The target is a phage integrase family protein from Streptomyces.

Target sequence: MYPFLVTLAEGALRPSEARSLRVRDVVLHPGGSGELTARHRGQARVVPLRPQFATFLREWIDEAGLREDDLLFPGPRGGRLSAAAYKRLWEQAQEAVLPHDELLSWRLGEPVDILRDSTLVRWLRLGVAVATVAEHAGVAPACLALRYPYCFRLEAAQIDWERLALATCPPEPTAR

Starting binder sequence: SLEALVKILAKKAKDENREDFLYDLAGLIAQAIKYMFFGGSDSPEAKKELDEFIEELEKKYAR

Predicted complex (target, then binder):
Amino acid sequence: MYPFLVTLAEGALRPSEARSLRVRDVVLHPGGSGELTARHRGQARVVPLRPQFATFLREWIDEAGLREDDLLFPGPRGGRLSAAAYKRLWEQAQEAVLPHDELLSWRLGEPVDILRDSTLVRWLRLGVAVATVAEHAGVAPACLALRYPYCFRLEAAQIDWERLALATCPPEPTAR
Amino acid sequence: SLEALVKILAKKAKDENREDFLYDLAGLIAQAIKYMFFGGSDSPEAKKELDEFIEELEKKYAR
């Protein structure tokens, strides 16, 4: 079930959030983009889907014959994916991608949550506003600084001169 | 290449700042899965993204 892993990475979702998604939680727009509603401890948040990922989910839903009330990622018995099941999926993905000798030296048991971490880190490194990343991740902004300290050190040490120039150059001499 | 980059990242994850290299490796695996699952050579968009990500990481971890 690689669509589950792709969704963790694309939406920066927790495994618990992704395993609980139903088809109706995904809204696909005619222009090719979309949104999904992730729920964590009863709190909902909307995660935007870029067109490539929205298309991927549409194809998955159609191929698997899923209906609105069905789980988006049904396990082998039709229920929610267990922790053992998605851990195995993650191990299979690592086996498909990593060289054979690296599998022995790299821990296959790394939590699948690292897919979400990789995306949050990438958004921060690309200069997405911390508040925006936090909103999409469903965490307080301070949690990002505590969890990913290198993103905040590197940002301070690597000034984006183009971005800085835009922020410091007034567009007009006098605003009303 | 992908295989060479994965070996570099795995080695650095063991030797240096493990956390940062593990995040990059996880992202690379995710991009590779999307490329493989989205039809590989029949998805120019997925191949372009994988190639751009590989290039980005190669610049970051250049010898």

Every structure and every effect on binding here comes from a computer model, and none has been measured.

What does L25P do? The binder's L25 sits in helix 2 and rests against the target's W106.

Prediction: The effect is strongly negative, and the model cannot place the binder with confidence. Proline lacks the backbone NH that a helix needs for hydrogen bonding, so it probably distorts helix 2. The starting design remains the template, the best design so far and the base for each new variant.

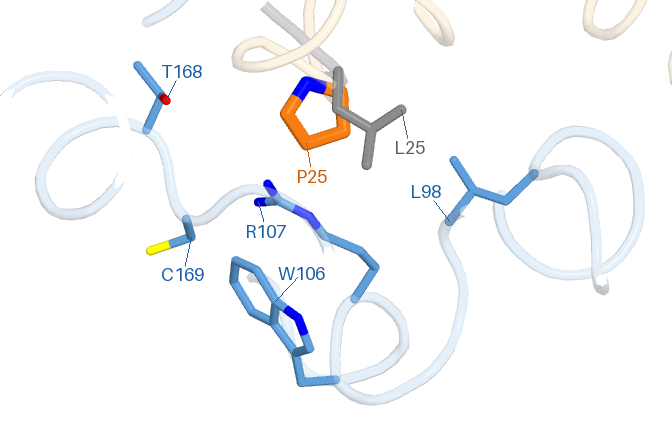
L25P near target L98, W106 and R107, with the old side chain in gray, the new one in orange and target residues in blue. Here and below, any dashes link polar atoms that lie close in one sampled model; some don't hold up in repeat predictions, and the text doesn't count them.

What about G27L? This helix 2 glycine has no side chain and only grazes the target's S118.

Prediction: The effect is positive, and this variant becomes the template. L27 packs against target S118 and R122, and the backbone of binder Y23 gains a hydrogen bond to S118, although binder D24 loses its salt bridge to target R125. Leucine likely fills space that glycine leaves empty, and it may also steady the helix.

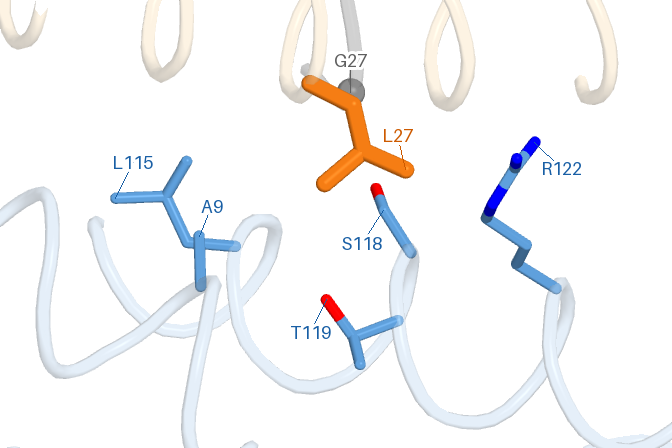
G27L beside target L115, S118, T119 and R122.

How do K14Y, A26I, L27S and I33M fare together? K14, in helix 1, brushes target S105. In helix 2, A26 meets target I114, L27 meets S118 and R122, and I33 nestles among Y2, L5, V6 and A93.

Prediction: They have a large negative effect. Y14 finds no stable partner and S27 hardly reaches target S118, while I26 contacts target W90, I114, L115 and S118, and M33 contacts L5, A93 and L115. Lost leucine packing and crowding at position 26 are both plausible causes.

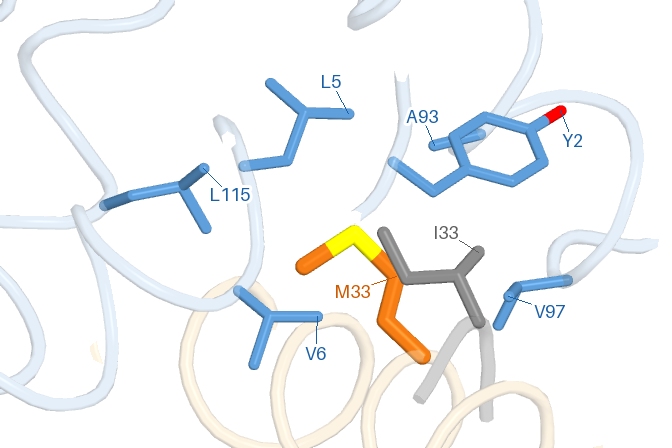
I33M among target Y2, L5, V6, A93 and L115.

What happens with A26L alone? The template's alanine sets just a methyl group against target I114.

Prediction: The effect is strongly negative, with no reliable binding arrangement. This time a single replacement is responsible. Helix 2 probably lies too close to the target here to take a leucine comfortably.

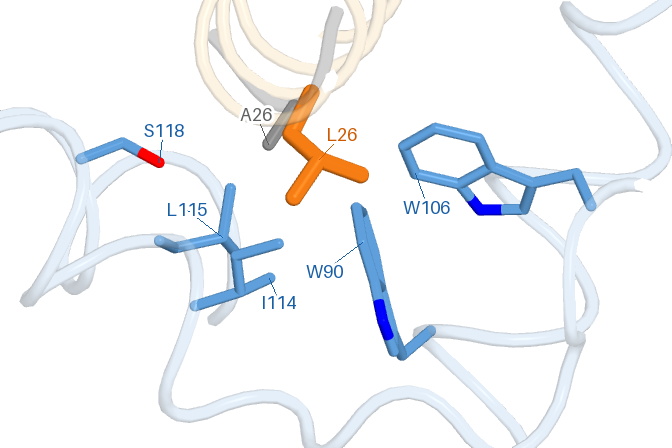
A26L laid onto the template's pose, near target W90, I114, L115 and S118.

What comes of combining A26F, I33M, M36V and E49Q? A26 touches target I114, I33 fills the patch around Y2 and A93, and M36 skims A96 and V97. In helix 3, E49 forms a salt bridge with target R50, touches Q52 and sits near the like-charged E10.

Prediction: A large negative effect follows, and the binder's placement becomes uncertain. Given the A26L result, the bulky phenylalanine is a reasonable suspect, but the other replacements may contribute.

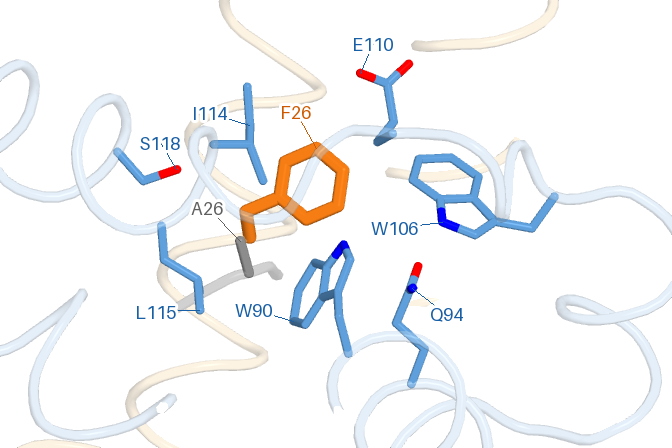
A26F near target W90, W106, I114 and L115.

How does the template respond to K14R, L27F, F38L and E45V? K14 lightly touches target S105, and L27 lies against S118 and R122. F38, in helix 2, contacts target F56 and E59, while E45, in helix 3, just reaches Q52.

Prediction: The effect is negative. R14 gains a salt bridge to target E102 and contact with W106, F27 keeps leucine's partners, L38 keeps target F56, and V45 packs against Q52. However, binder Y23 loses its backbone hydrogen bond to target S118, perhaps because the ring at position 27 shifts the helix. A new salt bridge does not guarantee a net gain.

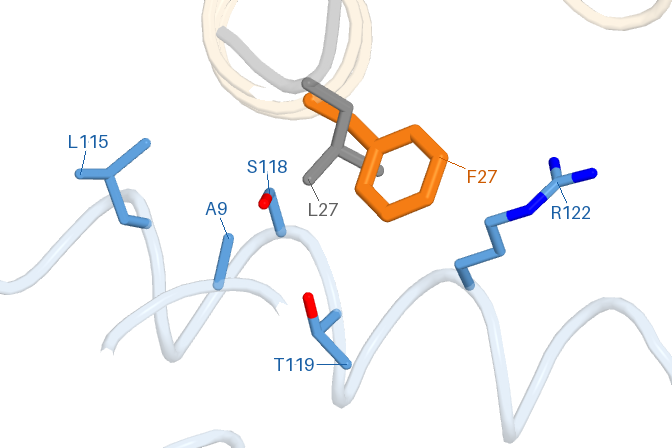
L27F beside target L115, S118, T119 and R122.

What if the replacements are K7R, A13L, D20N and A26H? In helix 1, K7 rests on target P99 and A13 grazes W106. In helix 2, D20 pairs with target R125 and A26 touches I114.

Prediction: Together they have a negative effect. R7 adds salt bridges to target D101 and E102, L13 meets W106 and R107, and H26 reaches W90, E110 and I114. N20 holds target R125 by a hydrogen bond in place of a salt bridge. A larger residue can evidently be modelled at position 26, but strain there, or the lost charge at 20, may outweigh the additions.

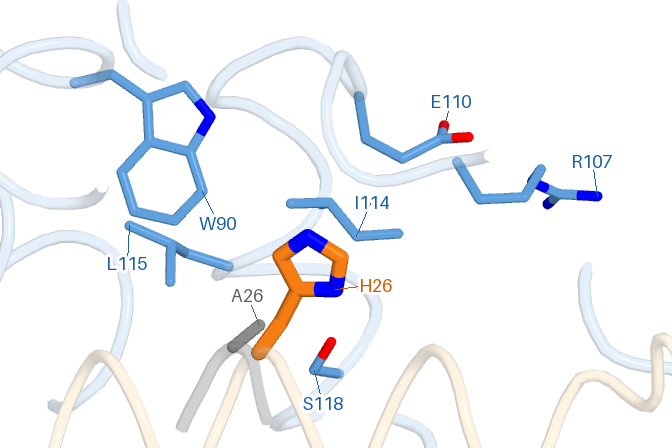
A26H near target W90, E110 and I114.

Where do L22Y, L25N, I33F and F37V lead? All lie in helix 2. L22 touches target W106, L25 touches L98 and W106, and I33 contacts Y2, L5, V6 and A93. F37 lies against target P3, F56, E59, W60 and E63.

Prediction: The effect is negative and large, and the model settles on no dependable complex. With no new contacts to inspect, one can only infer that changing size or polarity at so many hydrophobic positions spoils the fit.

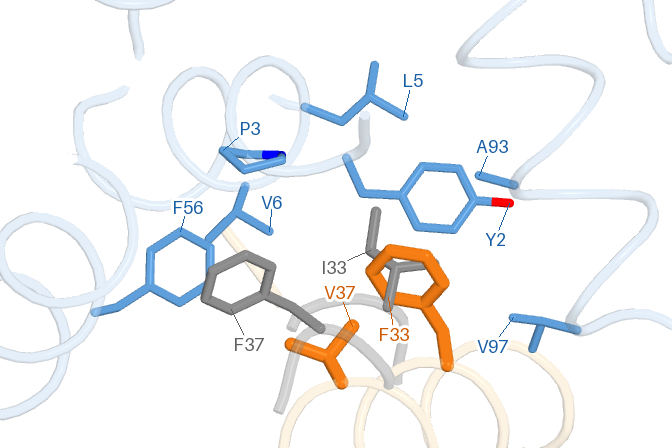
I33F and F37V laid onto the template's pose, near target Y2, P3, V6, F56 and A93.

What do Y23F, A32Q, I33V and F38M change? Along helix 2, Y23 contacts target I114, S118 and V121, and A32 rests on V97. I33 occupies the target patch around Y2 and A93, and F38 meets F56 and E59.

Prediction: The effect is about neutral, so the template stays. F23 keeps the backbone hydrogen bond to target S118 and adds contact with D117 and Y150. Q32 and M38 retain their positions' partners, while V33 loses target L5 and V6. These replacements may each be tolerated, or gains and losses may cancel.

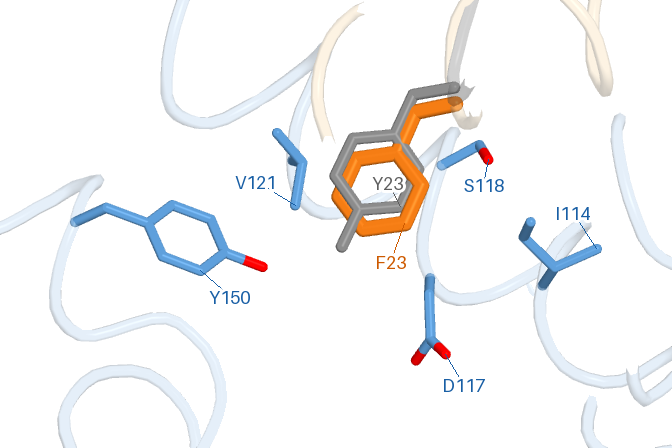
Y23F among target I114, D117, S118, V121 and Y150.

How about F21A, Y23H, F38A and E49D? F21, in helix 2, has no lasting contact with the target. Y23 lies against target I114, S118 and V121, F38 touches F56 and E59, and E49 pairs with R50.

Prediction: The effect is positive, and all four replacements join G27L in the template. H23 hydrogen bonds to target S118 and Y150 and packs against D117, S118 and V121. Neither alanine makes a steady contact, and D49 preserves the salt bridge. Binder L27 also reaches target T119, while D20 loses its bridge to R125. Histidine's compact, polar ring may suit this partly polar patch, though no variant isolates its contribution.

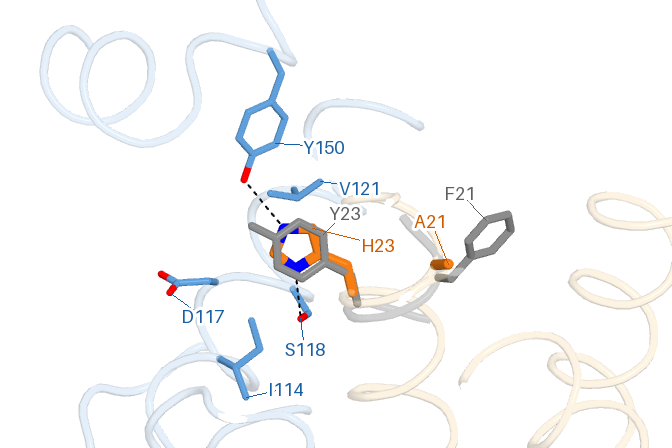
Y23H and F21A, with target D117, S118, V121 and Y150.

What follows from V6I, D20N, A26L and I29T? The binder's V6, in helix 1, touches target L98 and P99. D20 now only skims target R125, A26 meets I114, and I29, in helix 2, sits among W90, A93, V97 and L98.

Prediction: A strongly negative effect results, with no trustworthy placement of the binder. A26L does this by itself on the previous template, so it may be enough here. A polar threonine in the hydrophobic surroundings of position 29 could add to the cost.

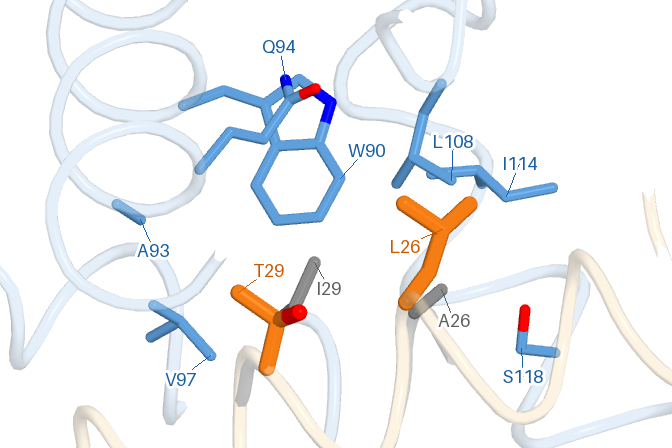
I29T and A26L laid onto the template's pose, near target W90, A93, V97 and I114.

What does L22R do on its own? In this template, L22 leans on target I114.

Prediction: The effect is essentially neutral, and the replacement is not carried forward. R22 keeps the contact with target I114 and adds a salt bridge to E110. Charged groups give up favorable interactions with water when they pair, which may explain why the bridge brings no clear benefit.

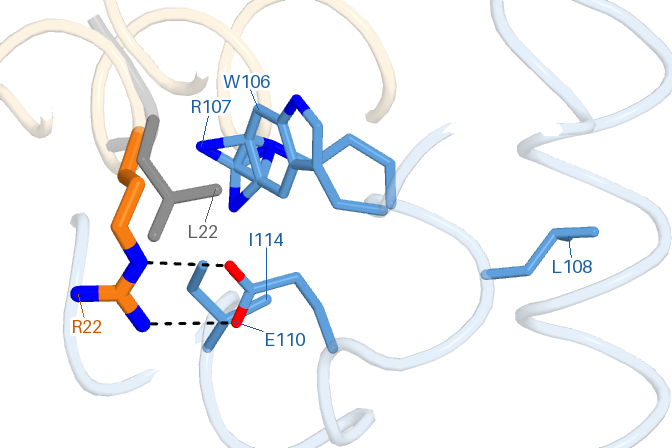
L22R near target W106, E110 and I114.

How do E19K, H23Y, L27P and D49E play out? E19, in helix 2, touches target Y150, and H23 hydrogen bonds to S118 and Y150. L27 covers target S118, T119 and R122, and D49 pairs with R50.

Prediction: Their combined effect is negative. K19 loses touch with the target, and P27 retains only target S118. Y23 hydrogen bonds to target Y150 but not S118, and E49 keeps the salt bridge. Proline is a likely contributor, since it both reduces packing and suits a helix poorly.

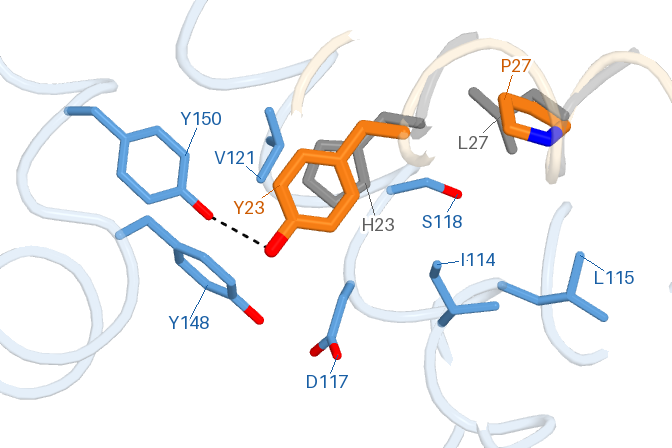
H23Y and L27P beside target I114, D117, S118, V121 and Y150.

What is the result of K7G, A32F, F37R and E45V? K7 contacts target P99, A32 contacts V97, and E45 contacts Q52. F37 sits in a largely aromatic cluster of target Y2, P3, F56 and W60.

Prediction: The effect comes out negative. R37 keeps target F56 and forms a salt bridge with E63, but leaves the rest of the cluster. G7 loses its contact, V45 only brushes target Q52, and F32 stays on V97. The new charge pair probably fails to repay the lost packing.

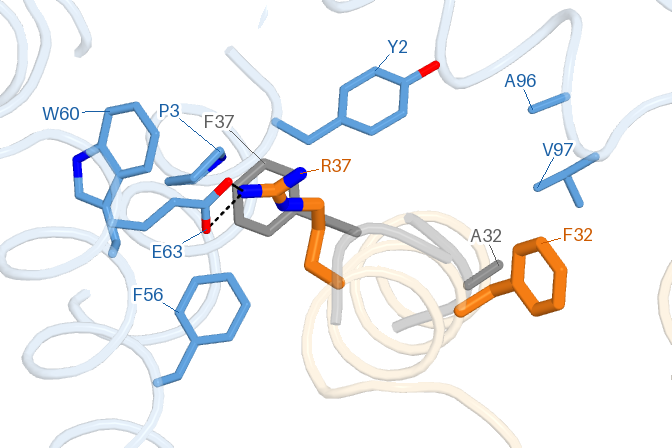
F37R and A32F, with target Y2, F56, W60, E63 and V97.

And A46Y? This helix 3 alanine makes only glancing contact with target Q52.

Prediction: There is no appreciable effect, and the template is unchanged. Y46 packs against target Q52 and F56 and hydrogen bonds to E59 and the backbone of F56. The contacts do not explain why this yields no gain.

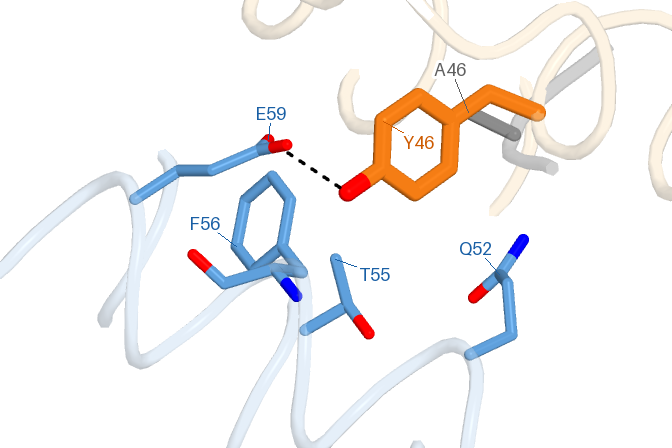
A46Y beside target Q52, T55, F56 and E59.

What happens with A26G, L27Y, A32F and K34Q? A26 rests on target I114, L27 on S118, T119 and R122, and A32 on V97. K34, in helix 2, forms a salt bridge with target E10, hydrogen bonds to Q52 and touches V6 and F56, close to the like-charged R50.

Prediction: The effect is strongly negative. G26 scarcely reaches the target, and Q34 trades the salt bridge for hydrogen bonds to target E10 and R50. Y27 and F32 keep their positions' partners. Losing alanine's snug methyl group and lysine's charge may both matter, though the two new rings could also be at fault.

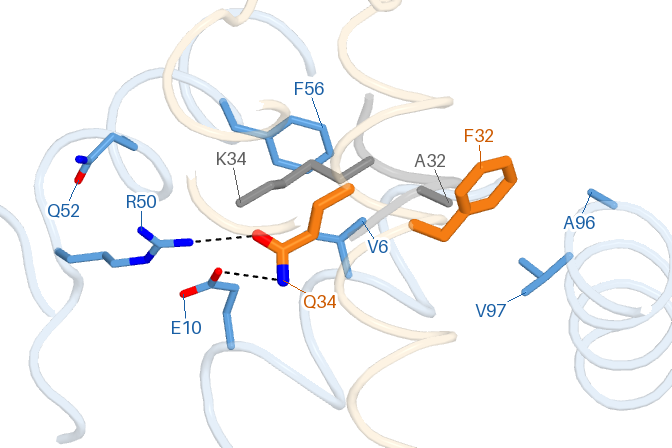
K34Q and A32F, with target V6, E10, R50, Q52 and V97.

How do K14L, L27Y, F37Y and F53Y compare with the template? K14 now touches target W106, L27 covers S118, T119 and R122, and F37 contacts Y2, P3, F56 and W60. F53, in helix 3, lies against target R122.

Prediction: This set has a negative effect. L14 moves to target S105 and R107, Y37 gains a hydrogen bond to E63 but loses Y2, and Y53 stays on R122. Target S118 loses both its packing with binder position 27 and its hydrogen bond to H23, which suggests that tyrosine fits less well than leucine at 27.

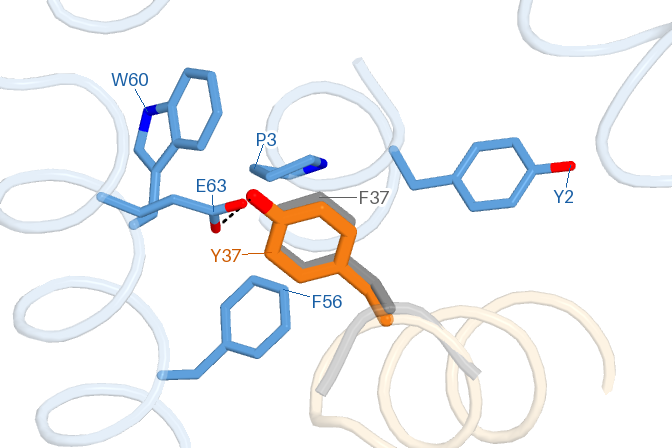
F37Y among target Y2, P3, F56, W60 and E63.

The best design overall carries F21A, Y23H, G27L, F38A and E49D, and their predicted effect relative to the start is large and positive.

Final binder sequence: SLEALVKILAKKAKDENREDALHDLALLIAQAIKYMFAGGSDSPEAKKDLDEFIEELEKKYAR

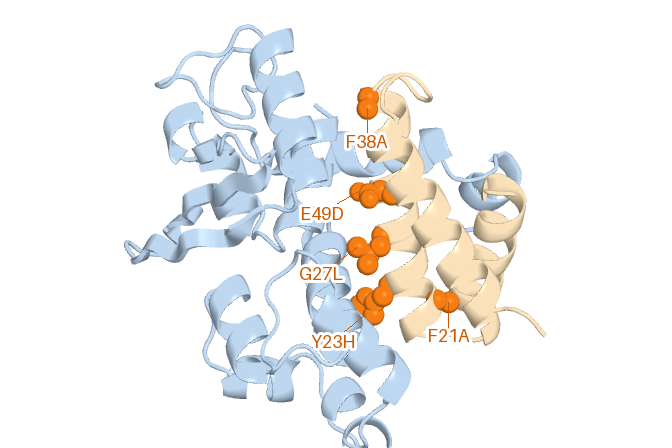
The whole final complex, with the target in pale blue, the binder in pale orange and the side chains that differ from the start as orange spheres.

The predictions favor a binder whose helix 2 carries the interface with closely fitted hydrophobic side chains. L25 covers target L98 and W106, I29 lies among W90, A93, V97 and L98, I33 meets Y2, L5, V6 and A93, and F37 joins the aromatic cluster around F56 and W60. Size appears especially important at binder positions 26 and 27. Alanine is favored at 26, against target I114, and leucine at 27, against S118, T119 and R122. Every variant that replaces either one fares worse, although most carry other replacements too.

Polar contacts border this core. The favored design has a ring able to hydrogen bond at position 23, facing target S118 and Y150, a positive charge at 34 for target E10, and negative charges at 49 and 56 for target R50 and R122. Helix 1 adds packing near target P99, and binder F53 rests on target R122.

The predictions argue against proline in helix 2, bulk at position 26 and, more tentatively, glycine at 26 or polar replacements in the hydrophobic core. Extra salt bridges and hydrogen bonds at positions such as 22 and 46 bring no clear predicted gain, so the fit of the central helix comes first.